A helical minibinder against a cassava pentatricopeptide-repeat region

The starting design is a 90-residue minibinder that lays two helices against the mostly helical C-terminal end of its target, the repeat region of a PRORP domain-containing protein from Manihot esculenta.

Target sequence: MEESQLKPDLVTYSILINGMCKAGKINDAKELFSSLFENGLQPDVYVYSTIMKGLCQQGLMDEAYKVFKDMEKVGCLPNNCCYNIIIQGFLKHEDLPKASELIIEMVDKGFSADAATTELVVHLSLNNDLILRLLKVLARI

Starting binder sequence: SRRSRRALIGLIKVMKRILDKWEKQLKNMSEKTKKRAREALEALMPQFVRSMRDFKKSGGGGKSKEDKKIKREYYSLRRRAKRLLKKLEE

Modelled complex:
């Protein structure tokens, strides 16, 4: 008998967490994320980005930002996808100061806005001159 | 070229949603809002044009049904965007 039959591996956790986030079961997804550590596993960038996206979709922005900062602390550096996920979360929940800070940070690290982030920034720029200036920076790349 | 196609399709969808919404809202826009909309669309247009150029460079100007559909939609949206830019200046 193989040990993998007794405990889920990281791939299994990734699939389950993603499925629960897509089903809107964020509390179940958070429980699985926590149990991943209890079983001696460490999340990769994909698992971190998956739980972050689920938290953002539920409006749990403080928790999503904590996950974003925690991954830096453990040496799992946020990639382009992570930045776009967290920025979109703050834009959708109208925390424009935080979103602007993260957009500047994203650009400074050589990353760029994806299509969804671009669309949000474009629409918000109609009512905010800072966001319009940030759009000009993002679109230049 | 799969990346270039995906990027272009993404921008096509975004441009379509922007134009659909702003064309309907145009007559209700204040002069300040019109100015911001013009500047935003002007900022986005070079990226939109570059995405098509990158698609063509990666062989995306080919003969497939899907590629032909992408090109038609791109040029249609580019024309709509230019018309909206003119209206935002009026």
């Amino acid at each position: 008998m193989e040990e993998s039959q007794l405990k889920p591996d990281l791939v299994t956790y990734s699939i389950l967490i993603n499925g629960m986030c897509k089903a809107g079961k964020i509390n179940d997804a958070k429980e699985l994320f926590s149990s991943l550590f209890e079983n001696g596993l460490q999340p990769d960038v994909y698992v971190y980005s998956t739980i972050m996206k689920g938290l953002c979709q539920q409006g749990l922005m403080d928790e999503a930002y904590k996950v974003f900062k925690d991954m830096e602390k453990v040496g799992c550096l946020p990639n382009n996808c992570c930045y776009n996920i967290i920025i979109q979360g703050f834009l959708k929940h109208e925390d424009l100061p935080k979103a602007s800070e993260l957009i500047i940070e994203m650009v400074d690290k050589g990353f760029s806005a994806d299509a969804a982030t671009t669309e949000l920034v474009v629409h918000l720029s109609l009512n905010n001159d800072l966001i319009l200036r940030l759009l000009k920076v993002l679109a230049r790349i | 070229s799969r990346r270039s196609r995906r990027a272009l399709i993404g921008l096509i969808k975004v441009m379509k949603r922007i134009l659909d919404k702003w064309e309907k809202q145009l007559k209700n826009m204040s002069e300040k809002t019109k100015k911001r909309a013009r500047e935003a669309l002007e900022a986005l247009m070079p990226q939109f044009v570059r995405s098509m150029r990158d698609f063509k460079k990666s062989g995306g100007g080919g003969k497939s049904k899907e590629d032909k559909k992408i090109k038609r939609e791109y040029y249609s949206l580019r024309r709509r965007a230019k018309r909206l830019l003119k209206k935002l200046e009026e």

Every residue discussed with a number above 100 is the target's, and the rest are the binder's. On the binder's first helix, Val14 touches Ala115 and Glu119, Arg17 forms a salt bridge with Glu119, Ile18 meets Val122, and Lys21 lies against His123. Trp22 covers Val122 and Leu126 and hydrogen-bonds to His123. On the second helix, Thr33 touches Leu126, Arg36 pairs with Asp129 and bonds to the Leu126 backbone, Glu39 and Ala43 meet Lys136, and Arg50 reaches the backbone of Ala139.

All structures and binding effects here are a model's predictions, not measurements. Each design is made from the best so far, the incumbent, and compared with it.

The first substitution, Gln47Leu, is predicted to boost binding. The glutamine, on the second helix, only grazed Thr118 and Ala139, whereas leucine rests against Ala139, and a nonpolar side chain plausibly suits that methyl group better. Nearby, Ala43 gains contact with Leu135 and Arg50 bonds to the Ile141 backbone, although Thr33 eases away from Leu126. This design becomes the incumbent.

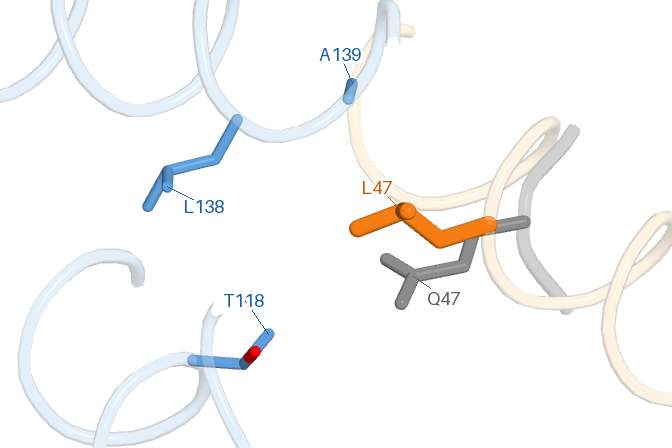
Gln47Leu beside Thr118, Leu138 and Ala139, with the old side chain in gray, the new one in orange and target residues in blue. Each close-up shows one of several predicted models, with close polar atoms joined by dashes; the discussion ignores those that don't recur across predictions.

Ala37Asn/Ala40Arg/Ala43Ser ranks far worse, and the model cannot place the binder reliably. These second-helix alanines faced a largely nonpolar surface: Ala37 near Leu126, Ala40 near Ser125, Leu132 and Leu135, and Ala43 against Leu135 and Lys136. Larger, more polar residues may fit poorly there, but none can be blamed individually.

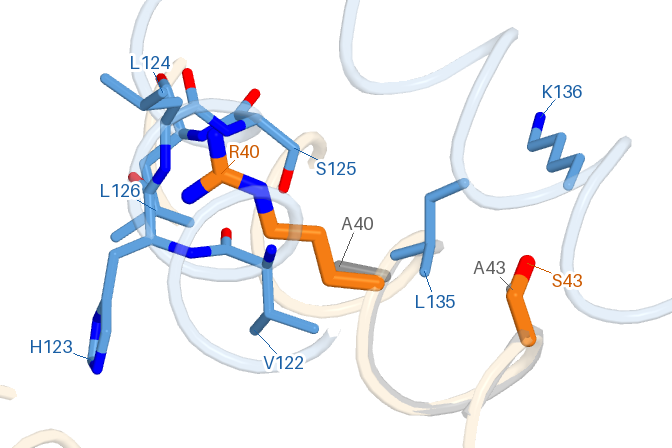
Ala40Arg and Ala43Ser, laid onto the earlier pose, near Val122, Ser125, Leu126, Leu135 and Lys136.

With Lys21Asn/Trp22Leu/Ala37Ile, predicted binding is much weaker, again without a dependable pose. Lys21 and Ala37 had only marginal contacts, with His123 and Leu126 respectively, while Trp22 spanned Val122 and Leu126. Losing the broad indole ring is a likely cost, though crowding by Ile37 could also contribute.

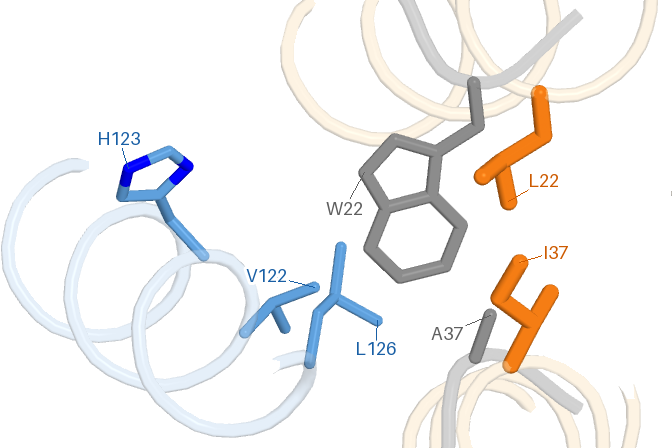
Trp22Leu and Ala37Ile with Val122, His123 and Leu126.

Thr33Val leaves the ranking essentially unchanged and is not kept. Threonine only brushed Leu126, and the similarly shaped valine brushes Leu126 and Asn127. Trading a hydroxyl for a methyl seems to matter little at this edge of the interface.

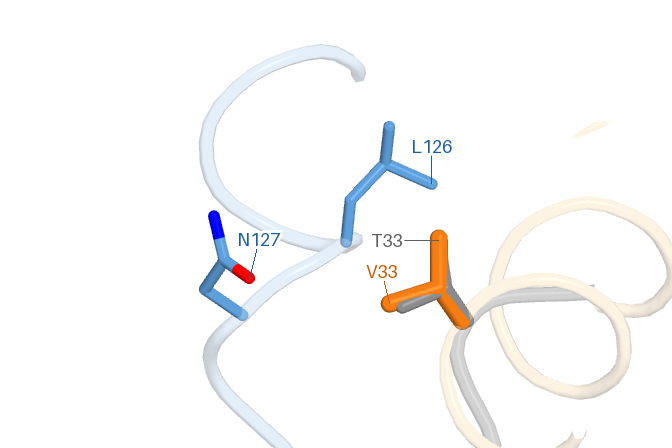
Thr33Val next to Leu126 and Asn127.

Arg36Asn makes no appreciable difference to predicted binding. Arginine lay along Leu126, Asn127 and Leu132, bonding to the Leu126 backbone and pairing with Asp129. Asparagine retains both leucine contacts and hydrogen-bonds to Asp129 and the backbone of Ser125 and Leu126, while the binder's Lys32 takes over the salt bridge. One polar network apparently stands in for another, and the incumbent keeps its arginine.

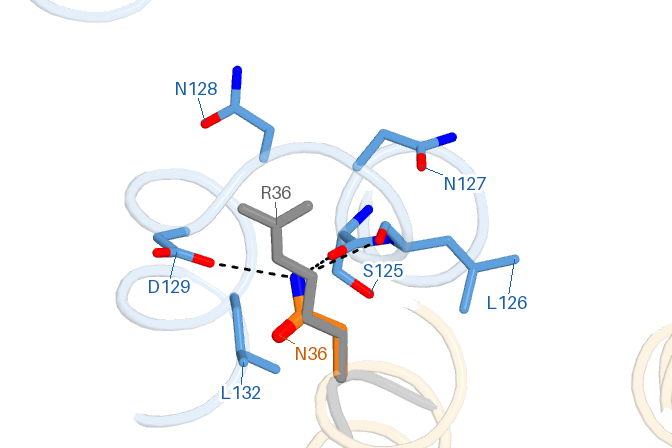
Arg36Asn among Ser125, Leu126, Asn127, Asp129 and Leu132.

On the first helix, Leu11Phe is predicted to stabilize the complex. Leucine hardly reached Ala115 and Thr118, but the phenyl ring lies against both and extends to Asp114, in the adjoining loop. The larger, flatter side chain probably covers surface that leucine left open. Phe11 joins Leu47 in the incumbent.

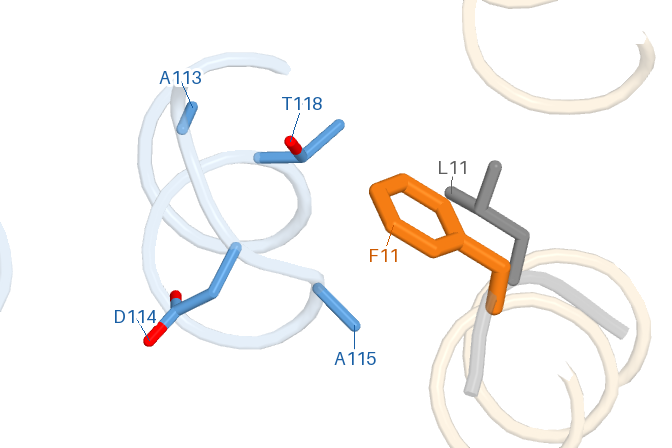
Leu11Phe with Ala113, Asp114, Ala115 and Thr118.

Arg36Asn, now on the Phe11 background, ranks about level with the incumbent. Asparagine again bonds to Ser125, Leu126 and Asp129, and Lys32 again supplies the salt bridge that arginine made. The exchange seems independent of the distant position 11, and Arg36 stays.

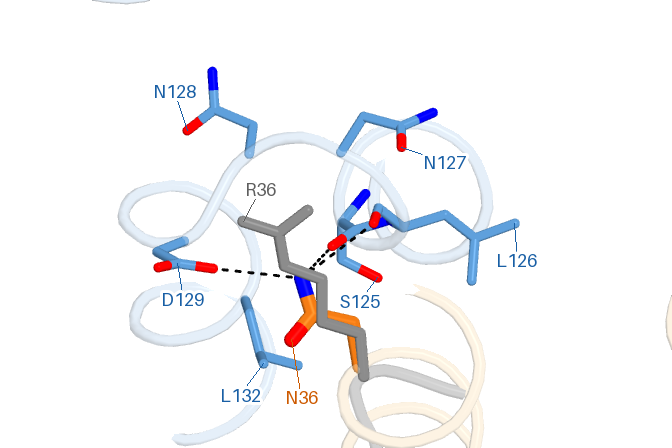
Arg36Asn in the Phe11 design, with Ser125, Leu126, Asp129 and Leu132.

Ile9Val/Ala43Leu/Leu44Tyr is predicted to diminish binding. Position 9 has no lasting contact with the target either way. Leu43 touches Leu135 and Lys136 as alanine did, and Tyr44 presses on Thr118 and Val122, which leucine only skimmed. However, Phe11 loses Asp114, Arg36 loses Leu132, and the salt bridge from Glu39 to Lys136 breaks. Added bulk in the middle of the interface may disturb the fit on either side.

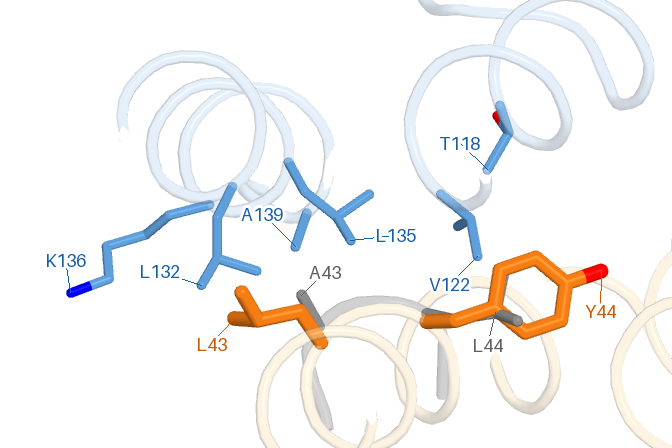
Ala43Leu and Leu44Tyr facing Thr118, Val122, Leu135 and Lys136.

Predicted binding is weaker with Val14Leu. The longer side chain keeps valine's contacts with Ala115 and Glu119 and adds Thr118, yet on the other helix Arg50 loses both its hydrogen bond and its packing with Ile141. Space at position 14 appears limited, so a bigger residue may shift how the binder sits.

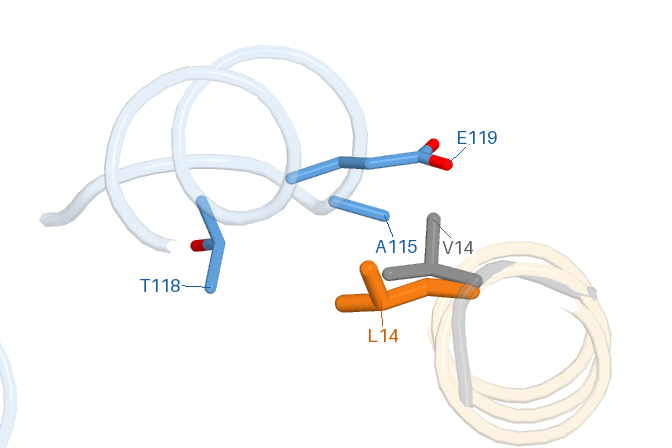
Val14Leu against Ala115, Thr118 and Glu119.

Arg36Trp/Leu47Asn/Arg50Lys is predicted to destabilize the complex severely, and no trustworthy pose emerges. Tryptophan cannot readily reproduce the polar network around Asp129, asparagine puts a polar group where leucine met Ala139, and lysine offers fewer hydrogen-bond donors than the arginine that held the Ile141 backbone. Any or all of these could be responsible.

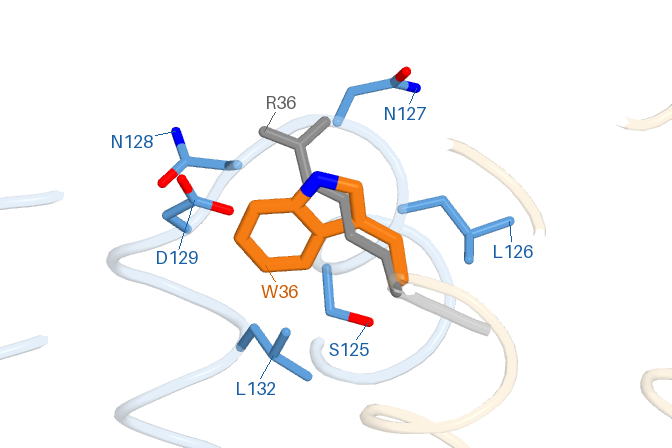
Arg36Trp, laid onto the earlier pose, with Leu126, Asn127, Asp129 and Leu132.

Lys21Ser is neutral in the ranking and is not adopted. In the incumbent this first-helix lysine only glances off His123, and serine makes no persistent contact at all, so the lysine presumably contributes little.

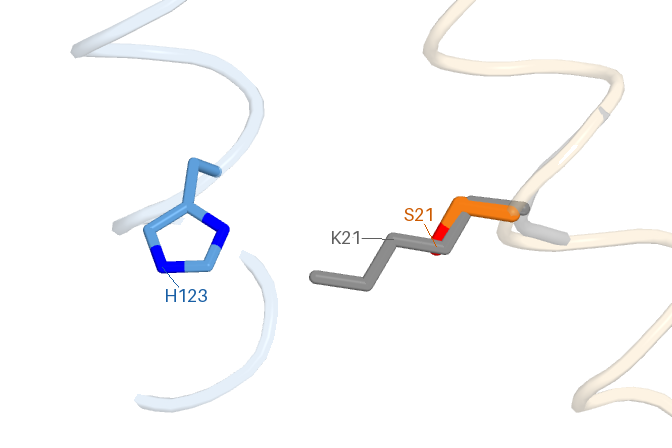
Lys21Ser near His123.

One turn back along that helix, Arg17Tyr ranks worse. Arginine formed a salt bridge with Glu119, which the uncharged tyrosine scarcely reaches. Leu44 gains contact with Val122, but that apparently does not make up for leaving the carboxylate without its positive partner.

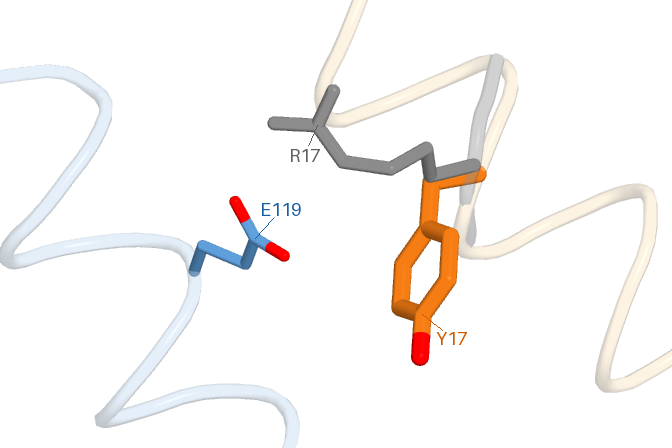
Arg17Tyr opposite Glu119.

Leu47Phe is predicted to diminish binding. The ring reaches Thr118 and Leu138 as well as leucine's partner Ala139, while Arg50 stops packing against Ile141. Given the earlier result with glutamine, this site seems to prefer a nonpolar residue of moderate size; touching more of the target is not enough.

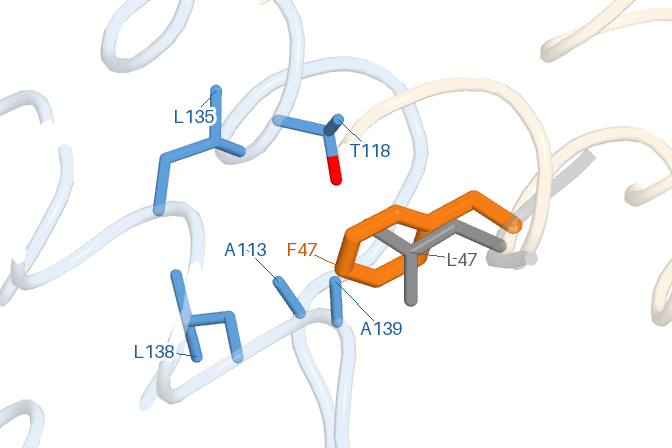
Leu47Phe with Thr118, Leu135, Leu138 and Ala139.

For Phe11Lys/Val14Tyr/Leu47Ile, predicted binding is weaker. Lysine gives up the ring's contacts with Asp114, Ala115 and Thr118. Tyr14 adds Thr118 much as Leu14 did, and Ile47 still meets Ala139. The loss of the ring and the extra bulk at 14 are both plausible causes, and this design cannot separate them.

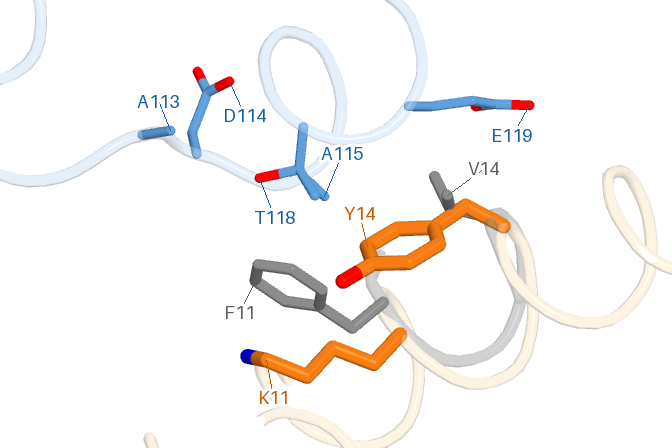
Phe11Lys and Val14Tyr near Asp114, Ala115, Thr118 and Glu119.

Phe11Thr on its own ranks below the incumbent. Threonine makes no sustained contact with the patch formed by Asp114, Ala115 and Thr118, and Arg50 again slips from its packing on Ile141. Together with the leucine and lysine variants, this suggests that position 11 needs both reach and a broad nonpolar face.

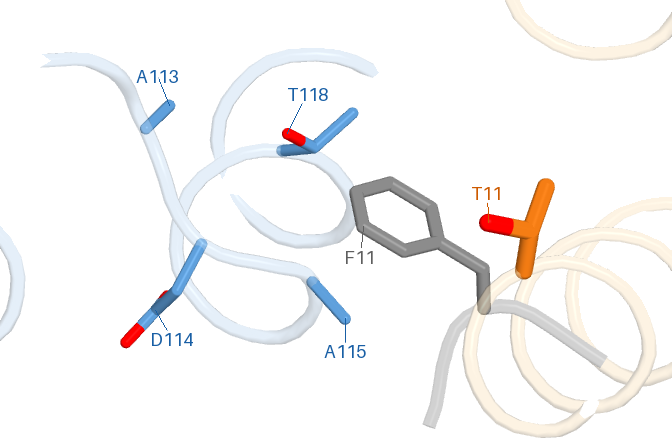
Phe11Thr with Asp114, Ala115 and Thr118.

Phe11Gln/Val14Ile/Ala40Met ranks far worse and leaves the binder's placement uncertain. It removes the ring at 11, enlarges the residue facing Ala115 and Glu119, and puts a long side chain where Ala40 sat near Ser125, Leu132 and Leu135. Both designs that enlarge Ala40 fare very poorly, which hints at tight space, although each carries other substitutions.

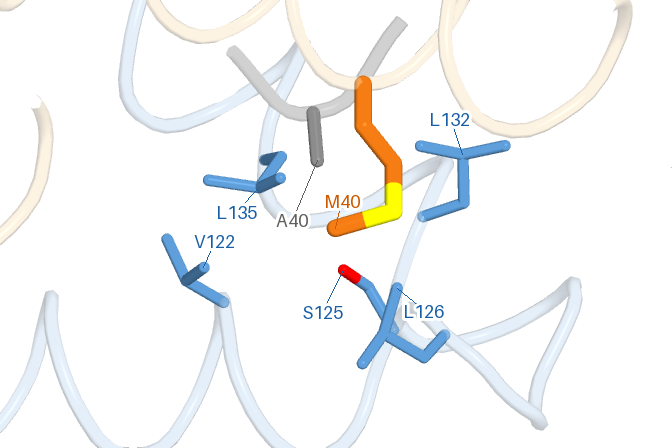
Ala40Met amid Val122, Ser125, Leu126, Leu132 and Leu135.

Val14Ala/Met45Leu/Pro46Ile is predicted to boost binding. Ala14 lets go of Ala115 but keeps Glu119, and position 45 stays clear of the target. Ile46 packs against Ala139, which proline barely reached, and restores a backbone NH that should favor a regular second helix. Ile18 now meets Glu119 and Leu44 meets Val122, while Ala43 loses Lys136. The helices may be settling more comfortably, but no single substitution can take the credit, and all three pass into the incumbent.

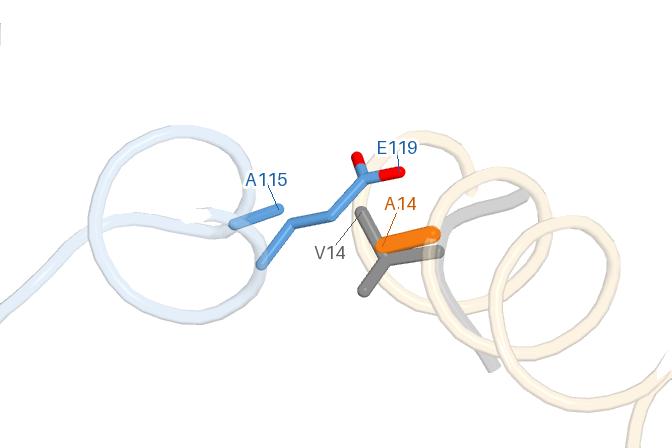
Val14Ala beside Ala115 and Glu119.

With Glu39Asn, predicted binding is about the same, so glutamate is retained. Asparagine lies against Leu132 and Lys136 just as glutamate did, but cannot form the salt bridge to Lys136. That ion pair seems to add little, as is common where charges remain exposed to water.

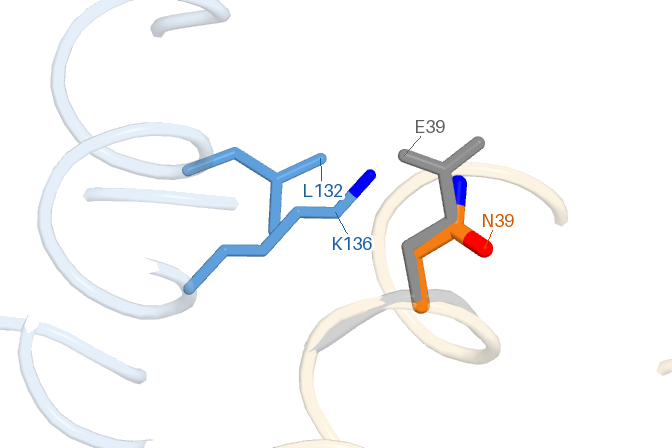
Glu39Asn with Leu132 and Lys136.

Lys21Thr/Trp22Gln/Glu39Tyr is predicted to destabilize the complex greatly. Thr21 loses the faint contact with His123, and Tyr39 keeps Leu132 and Lys136 without the salt bridge. Gln22 only skims Val122 and Leu126, which tryptophan covered, and Arg36 loses both Asn127 and its bond to the Leu126 backbone. Since single substitutions at 21 and 39 were tolerated, losing Trp22 is the likeliest cause, though it is never tested alone.

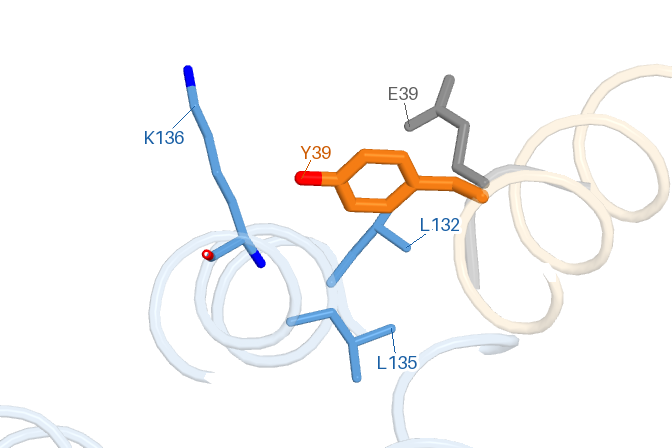
Glu39Tyr alongside Leu132, Leu135 and Lys136.

The best design overall is Leu11Phe/Val14Ala/Met45Leu/Pro46Ile/Gln47Leu, which ranks far better than the start and has a confidently predicted interface.

Final binder sequence: SRRSRRALIGFIKAMKRILDKWEKQLKNMSEKTKKRAREALEALLILFVRSMRDFKKSGGGGKSKEDKKIKREYYSLRRRAKRLLKKLEE

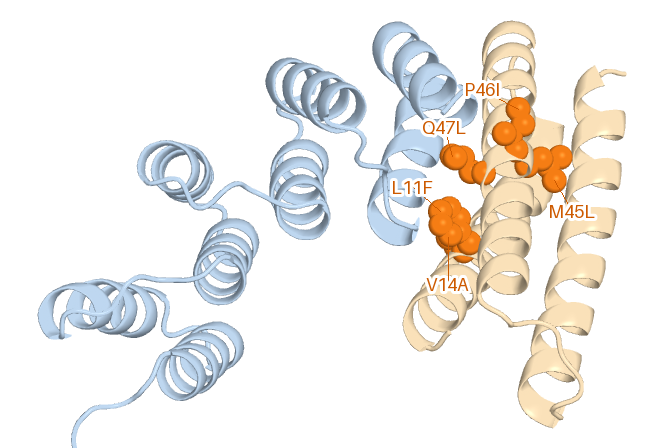
The whole final complex, with the target in pale blue, the binder in pale orange and side chains that differ from the start as orange spheres.

Against this target, the predictions favor closely fitted nonpolar side chains along both helices. They prefer an aromatic ring at 11, over Asp114, Ala115 and Thr118, and leucine at 47, against Ala139; single substitutions support both choices. Ile46 also meets Ala139, while Ile18, Trp22 and Leu44 gather around Val122, with the tryptophan extending to Leu126. The evidence for these four is less direct.

Among polar contacts, the predictions favor a positive charge at 17 for Glu119. Position 36 can be arginine or asparagine, both of which bond to Asp129 and the nearby backbone, and Arg50 ends up bonding to the backbone of Leu138 and Ala139. Positions 21, 33 and 39 tolerate the modest changes tried singly.

The models argue against losing the rings at 11 and 22, enlarging the residue at 14, or putting an aromatic at 47. More tentatively, they favor leaving alanine at 37, 40 and 43, where the second helix passes the target's leucines and there may be little room for more.